Client: The target is a putative L-fucose mutarotase from Mobilicoccus.

Target sequence: MLRHIPSVLSPDLVKALMEMGEGDEIVLGEAGLPAHSVHPQVLRADGVEIVDLLAAVLELMPLDMTSDEQVILLGDDDGNPPPSWERYEPLFAGDVEVAALPRAGFYENMVGAAVVVVTGTRERGSSIVLRKGALD

Starting binder: HRRFHSDDVEDWLRRLRRFGLSSEVLRQVESFLRFADRSGLEVIFIEPYESGGRQKIVVTFRRRANPSRPRRRRIAFYYRLDD

Here is the predicted structure of the unmutated complex.
């Protein structure tokens, strides 16, 4: 156990976060996400909820404030933020720009991610993308 | 770029139509404005941009229930100009 590393983060996930370059994206995905058919690097966080994993990732990983958006949500059928955003929004300390993508567009974006994490969260529309920024 | 303010969904849409935005973009903005109203969000302003041959609409908003908290959020919608 290392100091300051949230225990919810597996060693493989911490390694992946360290290996990500500035501008790279990480996907925190609901359990039903078709990750293995879309992306070659998939980590599993079975038994972990996205909201808890997100909070832990945000403790370690800065967001890319030089890019257009820092957060991508899996939009609802109308292209709006999903109900899960209400639980995620308070976790972001600063002003962030969000995009909500329809399912097809979310999956297209996921192809270019550095890593995809599949979690135990079953709620549809819970998946979220973060873009890594430069350390302060 | 331009920044728009309004208290009314139809006034927002009227102002945005002047930029030659597609019907798809306007429908998405209308959808979000109605979502914001039913979700307790206050839309502050809307900013249209053009980026790489695509339209980008950024909506700046905050939670209506916490007026003393200045935190703002932005959401972006992307569309092609000729679609």
């Amino acid at each position: 156990m290392l100091r300051h590393i949230p225990s919810v983060l597996s060693p493989d996930l911490v390694k992946a976060l360290m290996e990500m370059g500035e501008g790279d994206e990480i996907v925190l995905g609901e359990a039903g996400l078709p990750a293995h058919s879309v992306h070659p690097q998939v980590l599993r966080a079975d038994g972990v909820e996205i909201v808890d994993l997100l909070a832990a990732v945000l403790e370690l990983m800065p967001l890319d404030m030089t890019s257009d958006e820092q957060v991508i949500l899996l939009g609802d059928d109308d292209g709006n933020p999903p109900p899960s955003w209400e639980r995620y929004e308070p976790l972001f300390a600063g002003d962030v720009e969000v995009a909500a993508l329809p399912r097809a567009g979310f999956y297209e974006n996921m192809v270019g991610a550095a890593v995809v994490v599949v979690t135990g969260t079953r709620e549809r529309g819970s998946s979220i993308v973060l873009r890594k920024g430069a350390l302060d | 770029h331009r920044r728009f303010h309004s208290d009314d969904v139809e006034d927002w849409l009227r102002r945005l139509r002047r930029f030659g935005l597609s019907s798809e973009v306007l429908r998405q903005v209308e959808s979000f404005l109605r979502f914001a109203d039913r979700s307790g969000l206050e839309v502050i302003f809307i900013e249209p941009y053009e980026s790489g041959g695509r339209q980008k609409i950024v909506v700046t908003f905050r939670r209506r229930a916490n007026p003393s908290r200045p935190r703002r959020r932005r959401i972006a919608f992307y569309y092609r100009l000729d679609d």

Consultant: All structures and binding effects discussed here are computed, not measured.

Client: What happens with the binder swaps Gln28 to Arg, Arg73 to Lys, Arg74 to Met and Ala76 to Leu?

Consultant: Predicted affinity decreases, so the starting design remains the reference. The binder shifts, and Lys73 takes over position 76's backbone bond to target Val98 but gives up arginine's hold around target Glu89. Met74 lies against target Pro81, Val98 and Ala99, losing the salt bridge to Glu97. Arg28's new hydrogen bonds apparently don't compensate.

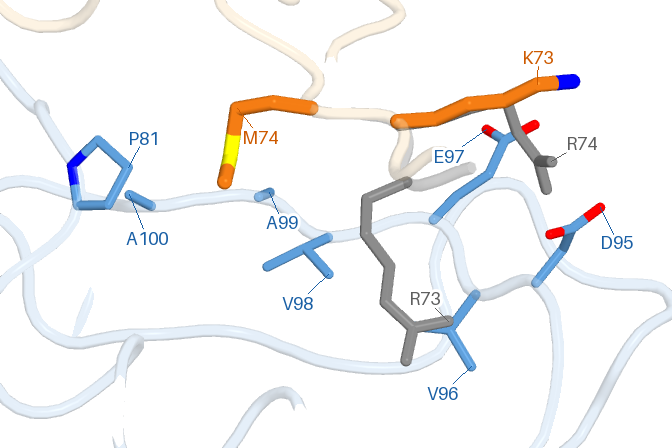
Arg73 to Lys and Arg74 to Met near target Pro81, Glu97 and Val98, with old side chains gray, new ones orange and target residues blue. Each close-up shows one of several predicted models, with close polar atoms joined by dashes; some don't hold up in repeat predictions, and the text doesn't count them.

Client: And Phe35 to Tyr with Arg73 to Asn?

Consultant: The pair is predicted to be very harmful, leaving no reliable placement for the binder. In the reference, helical Phe35 rests against target Asn80 and Pro81, while Arg73, on the third strand, bridges to target Glu89 and hydrogen-bonds to nearby backbone. Either swap could be responsible.

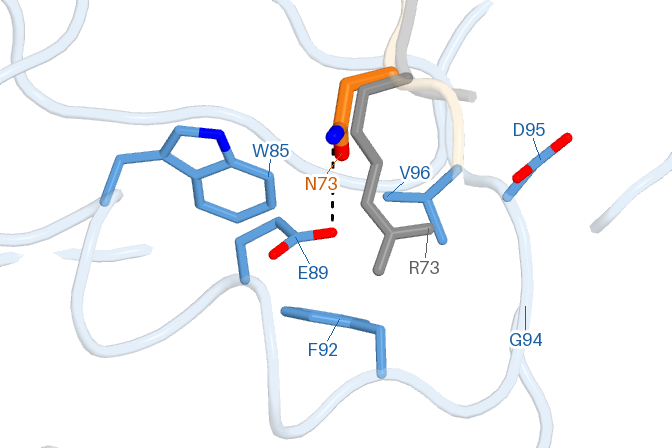
Arg73 to Asn near target Glu89, Phe92 and Gly94.

Client: What about Phe35 to Leu alone?

Consultant: The modelled interaction gets much weaker, and the binding arrangement becomes uncertain. Leucine is still hydrophobic, so the target's Asn80 and Pro81 may need something broader and flatter. Aromatic rings often stack well on proline.

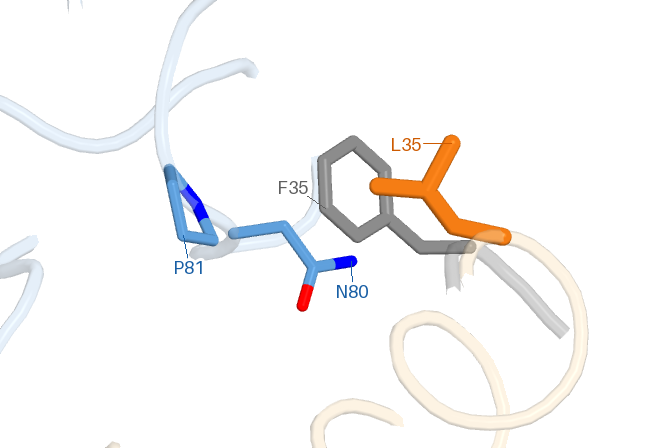
Phe35 to Leu beside target Asn80 and Pro81.

Client: And Arg73 to Asn by itself?

Consultant: That is computed to be highly unfavorable, again without a dependable structure. This swap therefore does damage without any help from Tyr35. Asparagine is probably too short and polar to cover the target surface from Glu89 to Val96.

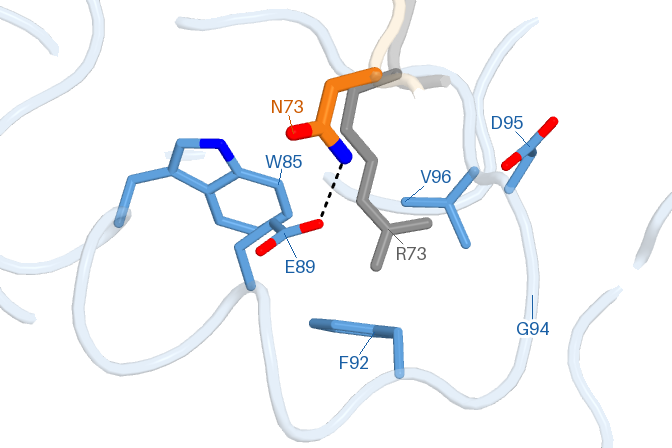
Arg73 to Asn with target Glu89, Phe92 and Val96.

Client: Suppose we combine Ser31 to Ala, Phe35 to His, Arg74 to Ile and Tyr78 to Leu.

Consultant: Predicted affinity decreases sharply, and no convincing complex forms. The swaps remove the groups that bond to target Asn80, Glu97 and Glu69, and put a smaller, more polar ring at binder position 35. Their separate effects are unknown.

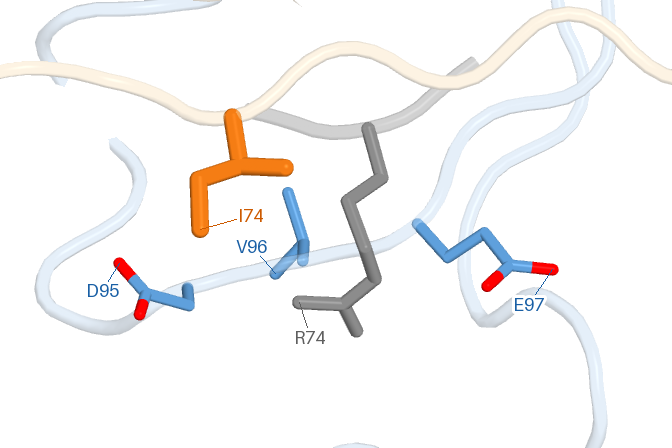
Arg74 to Ile near target Val96 and Glu97, with the variant laid onto the earlier design's pose.

Client: How about Ser31 to Tyr, Arg69 to Asn, Ala76 to Tyr and Tyr78 to Asn?

Consultant: The set is predicted to be severely harmful, with the binder's position unresolved. Binder Arg69 had a salt bridge to target Glu89, and Tyr78 a hydrogen bond to target Glu69. The new tyrosines might also crowd sites where small residues met target Asn80 and Glu97.

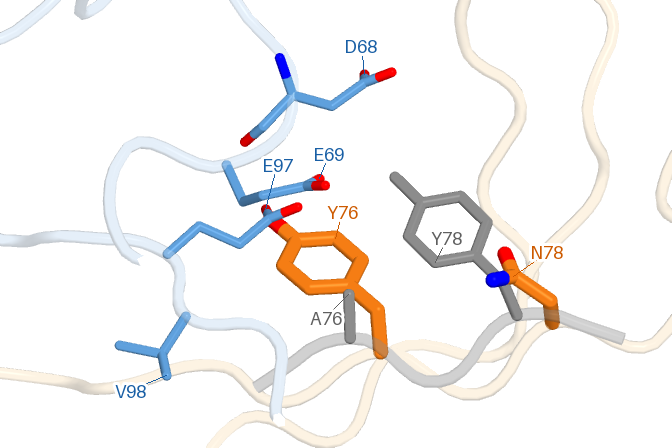
Ala76 to Tyr and Tyr78 to Asn near target Glu69, Glu97 and Val98, with the variant laid onto the earlier design's pose.

Client: What does Arg72 to Gly do?

Consultant: The modelled interaction gets far weaker, and no trustworthy arrangement emerges. Arg72 only grazes target Asp95, so its contacts don't explain this. Glycine's flexibility may loosen the binder's third strand, which pairs with the target's backbone.

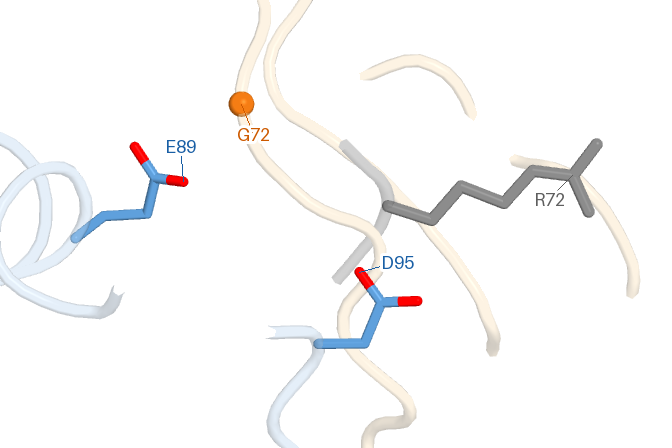
Arg72 to Gly near target Glu89 and Asp95, with the variant laid onto the earlier design's pose.

Client: And Arg73 to Phe?

Consultant: Predicted affinity increases, making this variant the reference. The arginine's salt bridge and hydrogen bonds go, but the ring nestles against target Trp85, Glu89, Phe92, Gly94 and Val96. Binder Arg63 still pairs with Glu89. I infer that covering this largely hydrophobic patch is worth more than a charge at position 73.

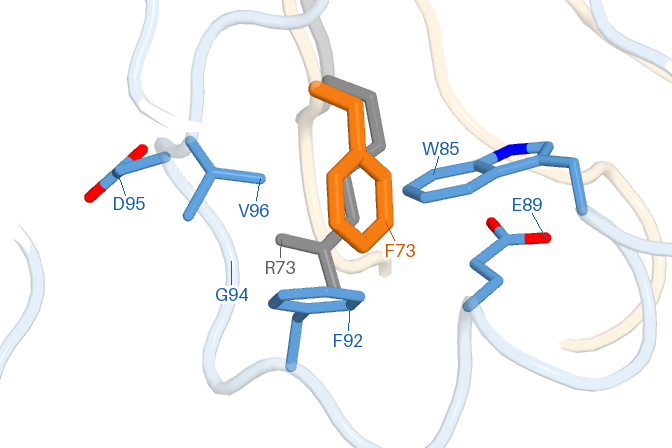
Arg73 to Phe among target Trp85, Glu89, Phe92 and Val96.

Client: From there, what about Phe35 to Trp, Ser39 to His, Lys56 to Arg and Arg74 to Ser?

Consultant: The combination is computed to be favorable, and all of it carries into the new reference. Trp35 offers target Asn80 and Pro81 a larger ring. Arg56, on the second strand, keeps the salt bridges to target Asp68 and Glu97 and lies closer against Asp68. Ser74 trades a salt bridge for a hydrogen bond to Glu97, while His39 makes no lasting contact. The binder also shifts, drawing Phe73 away from target Glu89 and Val96, so no single swap earns the credit.

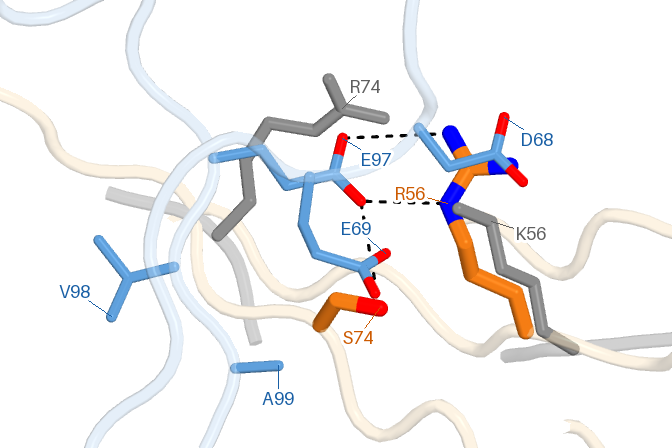
Arg74 to Ser and Lys56 to Arg near target Asp68, Glu97 and Val98, with the old binder laid onto the new pose.

Client: What follows from Arg56 to Lys, Arg71 to Asn, Ser74 to Tyr and Leu81 to His?

Consultant: Predicted affinity decreases steeply, and the complex becomes too uncertain to interpret. In the reference, Arg71 binds target Glu89 and neighboring backbone, which asparagine may not reach. Tyrosine could crowd target Glu97, and binder position 81 loses the leucine that touched target Leu101.

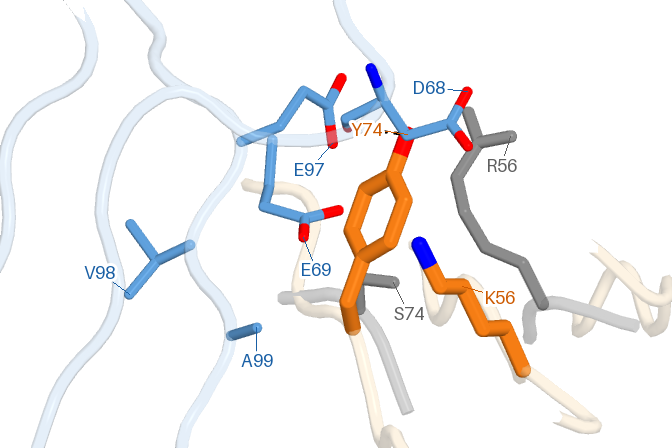
Ser74 to Tyr and Arg56 to Lys near target Asp68, Glu97 and Val98.

Client: How do Phe61 to Tyr and Arg72 to Lys fare?

Consultant: They are predicted to be helpful, and both join the reference. On the binder's second strand, Phe61 had no steady contact, whereas tyrosine's hydroxyl lets it hydrogen-bond to target Trp85 and Glu89. Lys72 loses the salt bridge to target Glu97 but stays against it and keeps the backbone bond to Val98. The hydroxyl is a plausible source of the gain, though the swaps come together.

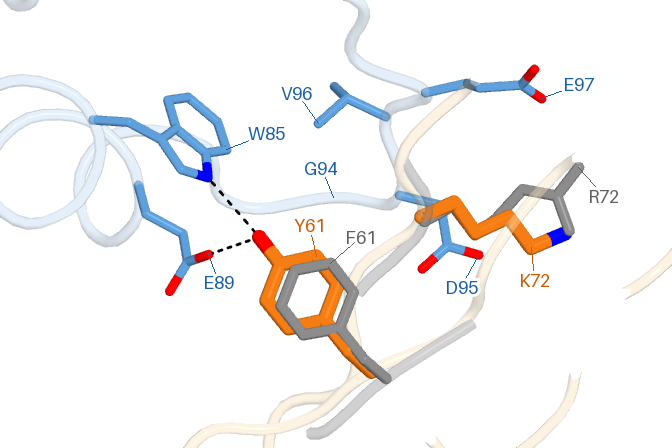
Arg72 to Lys and Phe61 to Tyr near target Trp85, Glu89 and Glu97.

Client: And Leu41 to Arg?

Consultant: The modelled interaction gets weaker. Leu41, on the first strand, had no steady target contact, and arginine adds salt bridges to target Glu86 and Glu89. But the binder shifts, with Arg71 losing Glu89 and Arg63 loosening from Glu86. The new charge may simply compete with existing partners.

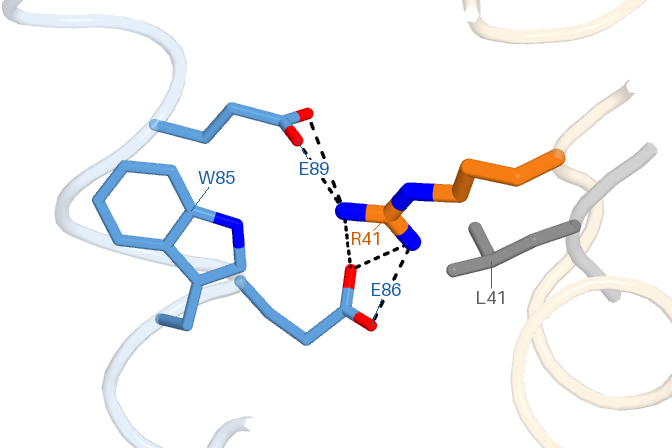
Leu41 to Arg beside target Trp85, Glu86 and Glu89.

Client: What about Phe32 to Tyr, Arg69 to Leu, Lys72 to Arg and Tyr78 to Phe?

Consultant: Together they are predicted to be harmless but no real improvement, so the reference stays. Tyr32 keeps a ring on target Pro81, and Arg72 adds salt bridges to target Asp95 and Glu97. Meanwhile Leu69 drops a hydrogen bond to target Phe92's backbone, and Phe78 loses touch with Leu101. Gains and losses may cancel.

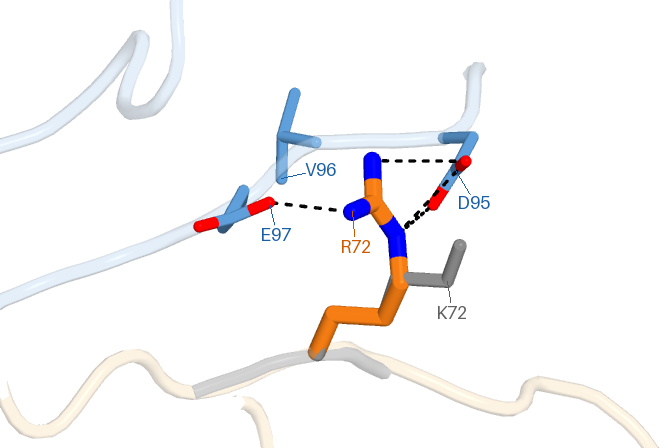
Lys72 to Arg near target Asp95, Val96 and Glu97.

Client: Take Phe32 to Leu, Lys72 to Arg, Phe73 to Ile and Phe77 to Met.

Consultant: This variant is computed to be strongly unfavorable. In the reference, Phe73 now lies across target Pro81, Val98, Ala99 and Ala100. The binder shifts, putting Ile73 against Glu89 and Val96 instead, and Arg72's backbone pairs with Val96 rather than Val98. Leu32 only brushes target Pro81, and Met77 lets go of Leu101. The lost rings may have held the strand in register.

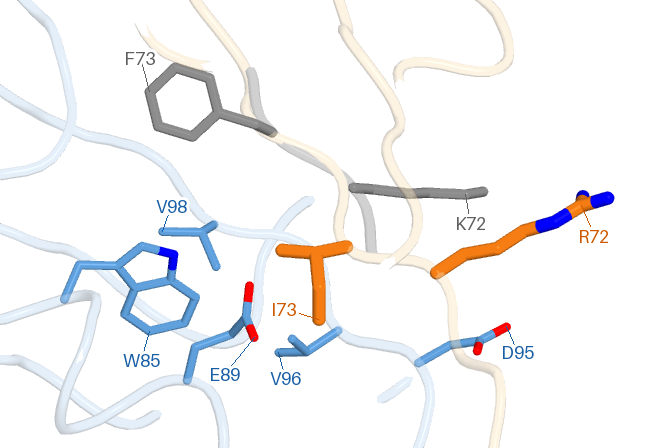
Phe73 to Ile and Lys72 to Arg near target Glu89, Val96 and Val98, with the old binder laid onto the new pose.

Client: What if the only swap is Phe73 to Leu?

Consultant: Predicted affinity decreases greatly. Leucine still meets target Pro81 and Val98 but misses Ala99 and Ala100, and binder Arg56 loses target Asp68. Hydrophobicity alone seems insufficient here without the ring's breadth.

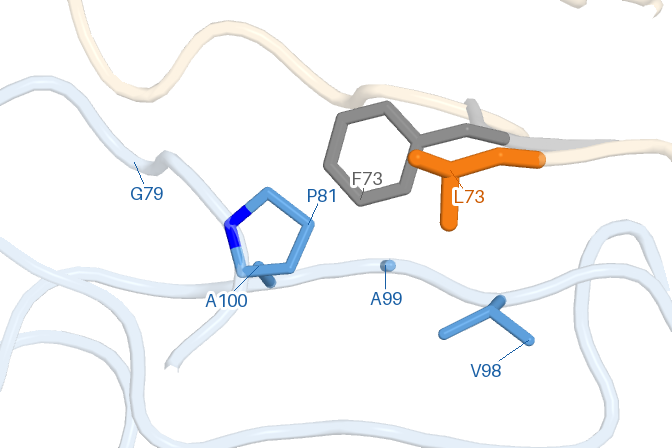
Phe73 to Leu among target Pro81, Val98, Ala99 and Ala100.

Client: And Arg63 to Glu with Leu81 to Ile?

Consultant: The modelled interaction gets much weaker. Arg63, on the second strand, lay against target Glu86 and bridged to Glu89, whereas glutamate puts a like charge beside Glu86. The binder moves, and its Tyr61 loses its hydrogen bonds. Binder position 81 has no steady contact before or after, so repulsion is the likelier cause.

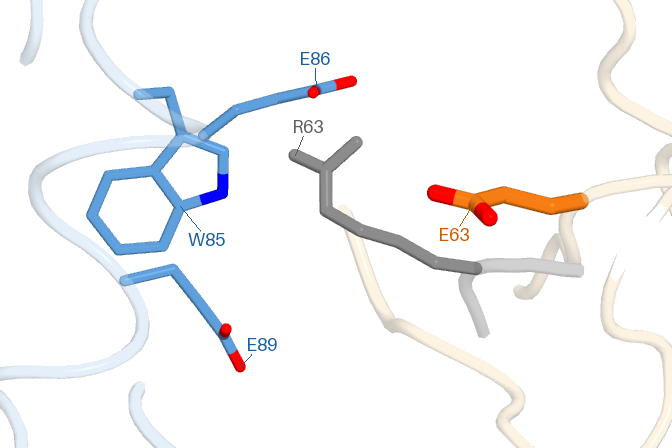
Arg63 to Glu near target Trp85, Glu86 and Glu89.

Client: How about Arg71 to Ser and Phe73 to Tyr?

Consultant: That pair is predicted to be very harmful. Tyr73 keeps the ring's contacts and adds hydrogen bonds to the backbone of target Gly79 and Ala100. Ser71 bonds to target Glu89 but loses arginine's grip on the backbone of Glu89, Phe92 and Gly94. That loss looks the more likely cause, though burying tyrosine's hydroxyl could also carry a cost.

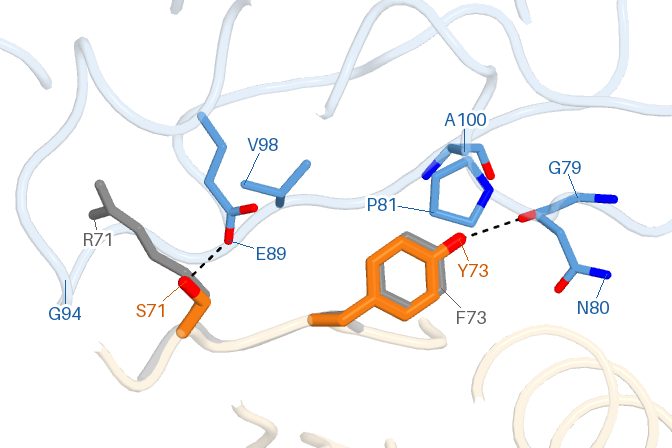
Phe73 to Tyr and Arg71 to Ser near target Gly79, Glu89, Gly94 and Ala100.

Client: What about just Phe32 to Leu and Lys72 to Arg?

Consultant: Predicted affinity decreases by a wide margin. Leu32 still touches target Pro81, but position 72 loses Glu97 and its backbone bond to Val98, bonding to Asp95 instead. Arg72 was tolerated alongside Tyr32, so I suspect the missing ring on the helix, although Leu32 isn't tested alone.

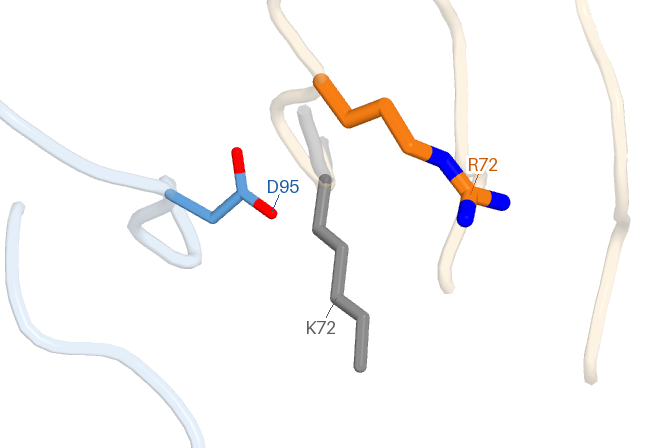
Lys72 to Arg beside target Asp95, with the old binder laid onto the new pose.

Client: And Tyr61 to Val?

Consultant: It is computed to be highly unfavorable. The hydrogen bonds to target Trp85 and Glu89 vanish, the binder shifts, and its Phe73 slips off target Ala99 and Ala100. Valine lacks both ring and hydroxyl, so either may help steady the interface.

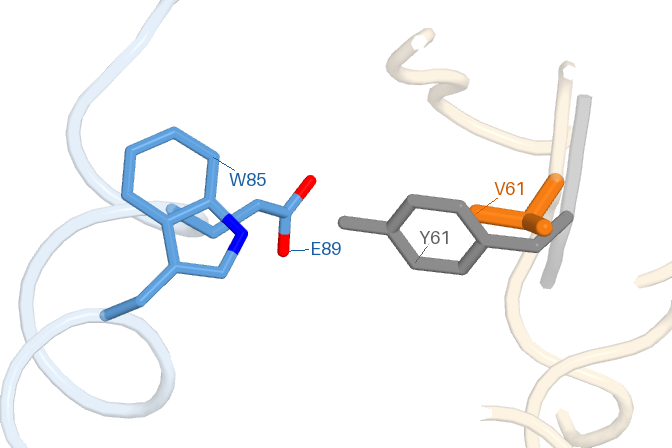
Tyr61 to Val beside target Trp85 and Glu89.

Client: Which design is best overall?

Consultant: The current reference, whose predicted binding is far stronger than the starting design's, with a confidently modelled interface. It carries Phe35 to Trp, Ser39 to His, Lys56 to Arg, Phe61 to Tyr, Arg72 to Lys, Arg73 to Phe and Arg74 to Ser.

Final binder: HRRFHSDDVEDWLRRLRRFGLSSEVLRQVESFLRWADRHGLEVIFIEPYESGGRQRIVVTYRRRANPSRPRKFSIAFYYRLDD

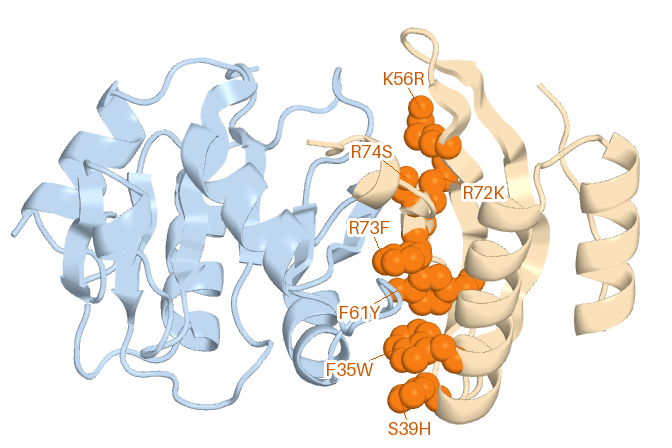
The whole final complex, with the target pale blue, the binder pale orange and side chains that differ from the start as orange spheres.

Client: So what does this target want from a binder?

Consultant: The predictions favor a strand paired with the target's backbone at Val98, here through binder Lys72 and Ser74, with aromatic rings alongside. Phe73 has the clearest support, covering target Pro81, Val98, Ala99 and Ala100. Binder positions 32 and 35 also appear to want rings near Pro81, and Tyr61 suits target Trp85 and Glu89.

Around that core, they favor long, positive side chains: binder Arg56 facing target Asp68 and Glu97, Arg63 facing Glu86 and Glu89, and Arg71 reaching the backbone around Phe92.

They disfavor aliphatic or small polar replacements for the rings, glycine in the pairing strand, a short residue at binder position 71 and negative charge near target Glu86. Extra salt bridges are no guarantee either, as binder Arg41 suggests, when they displace contacts already in place.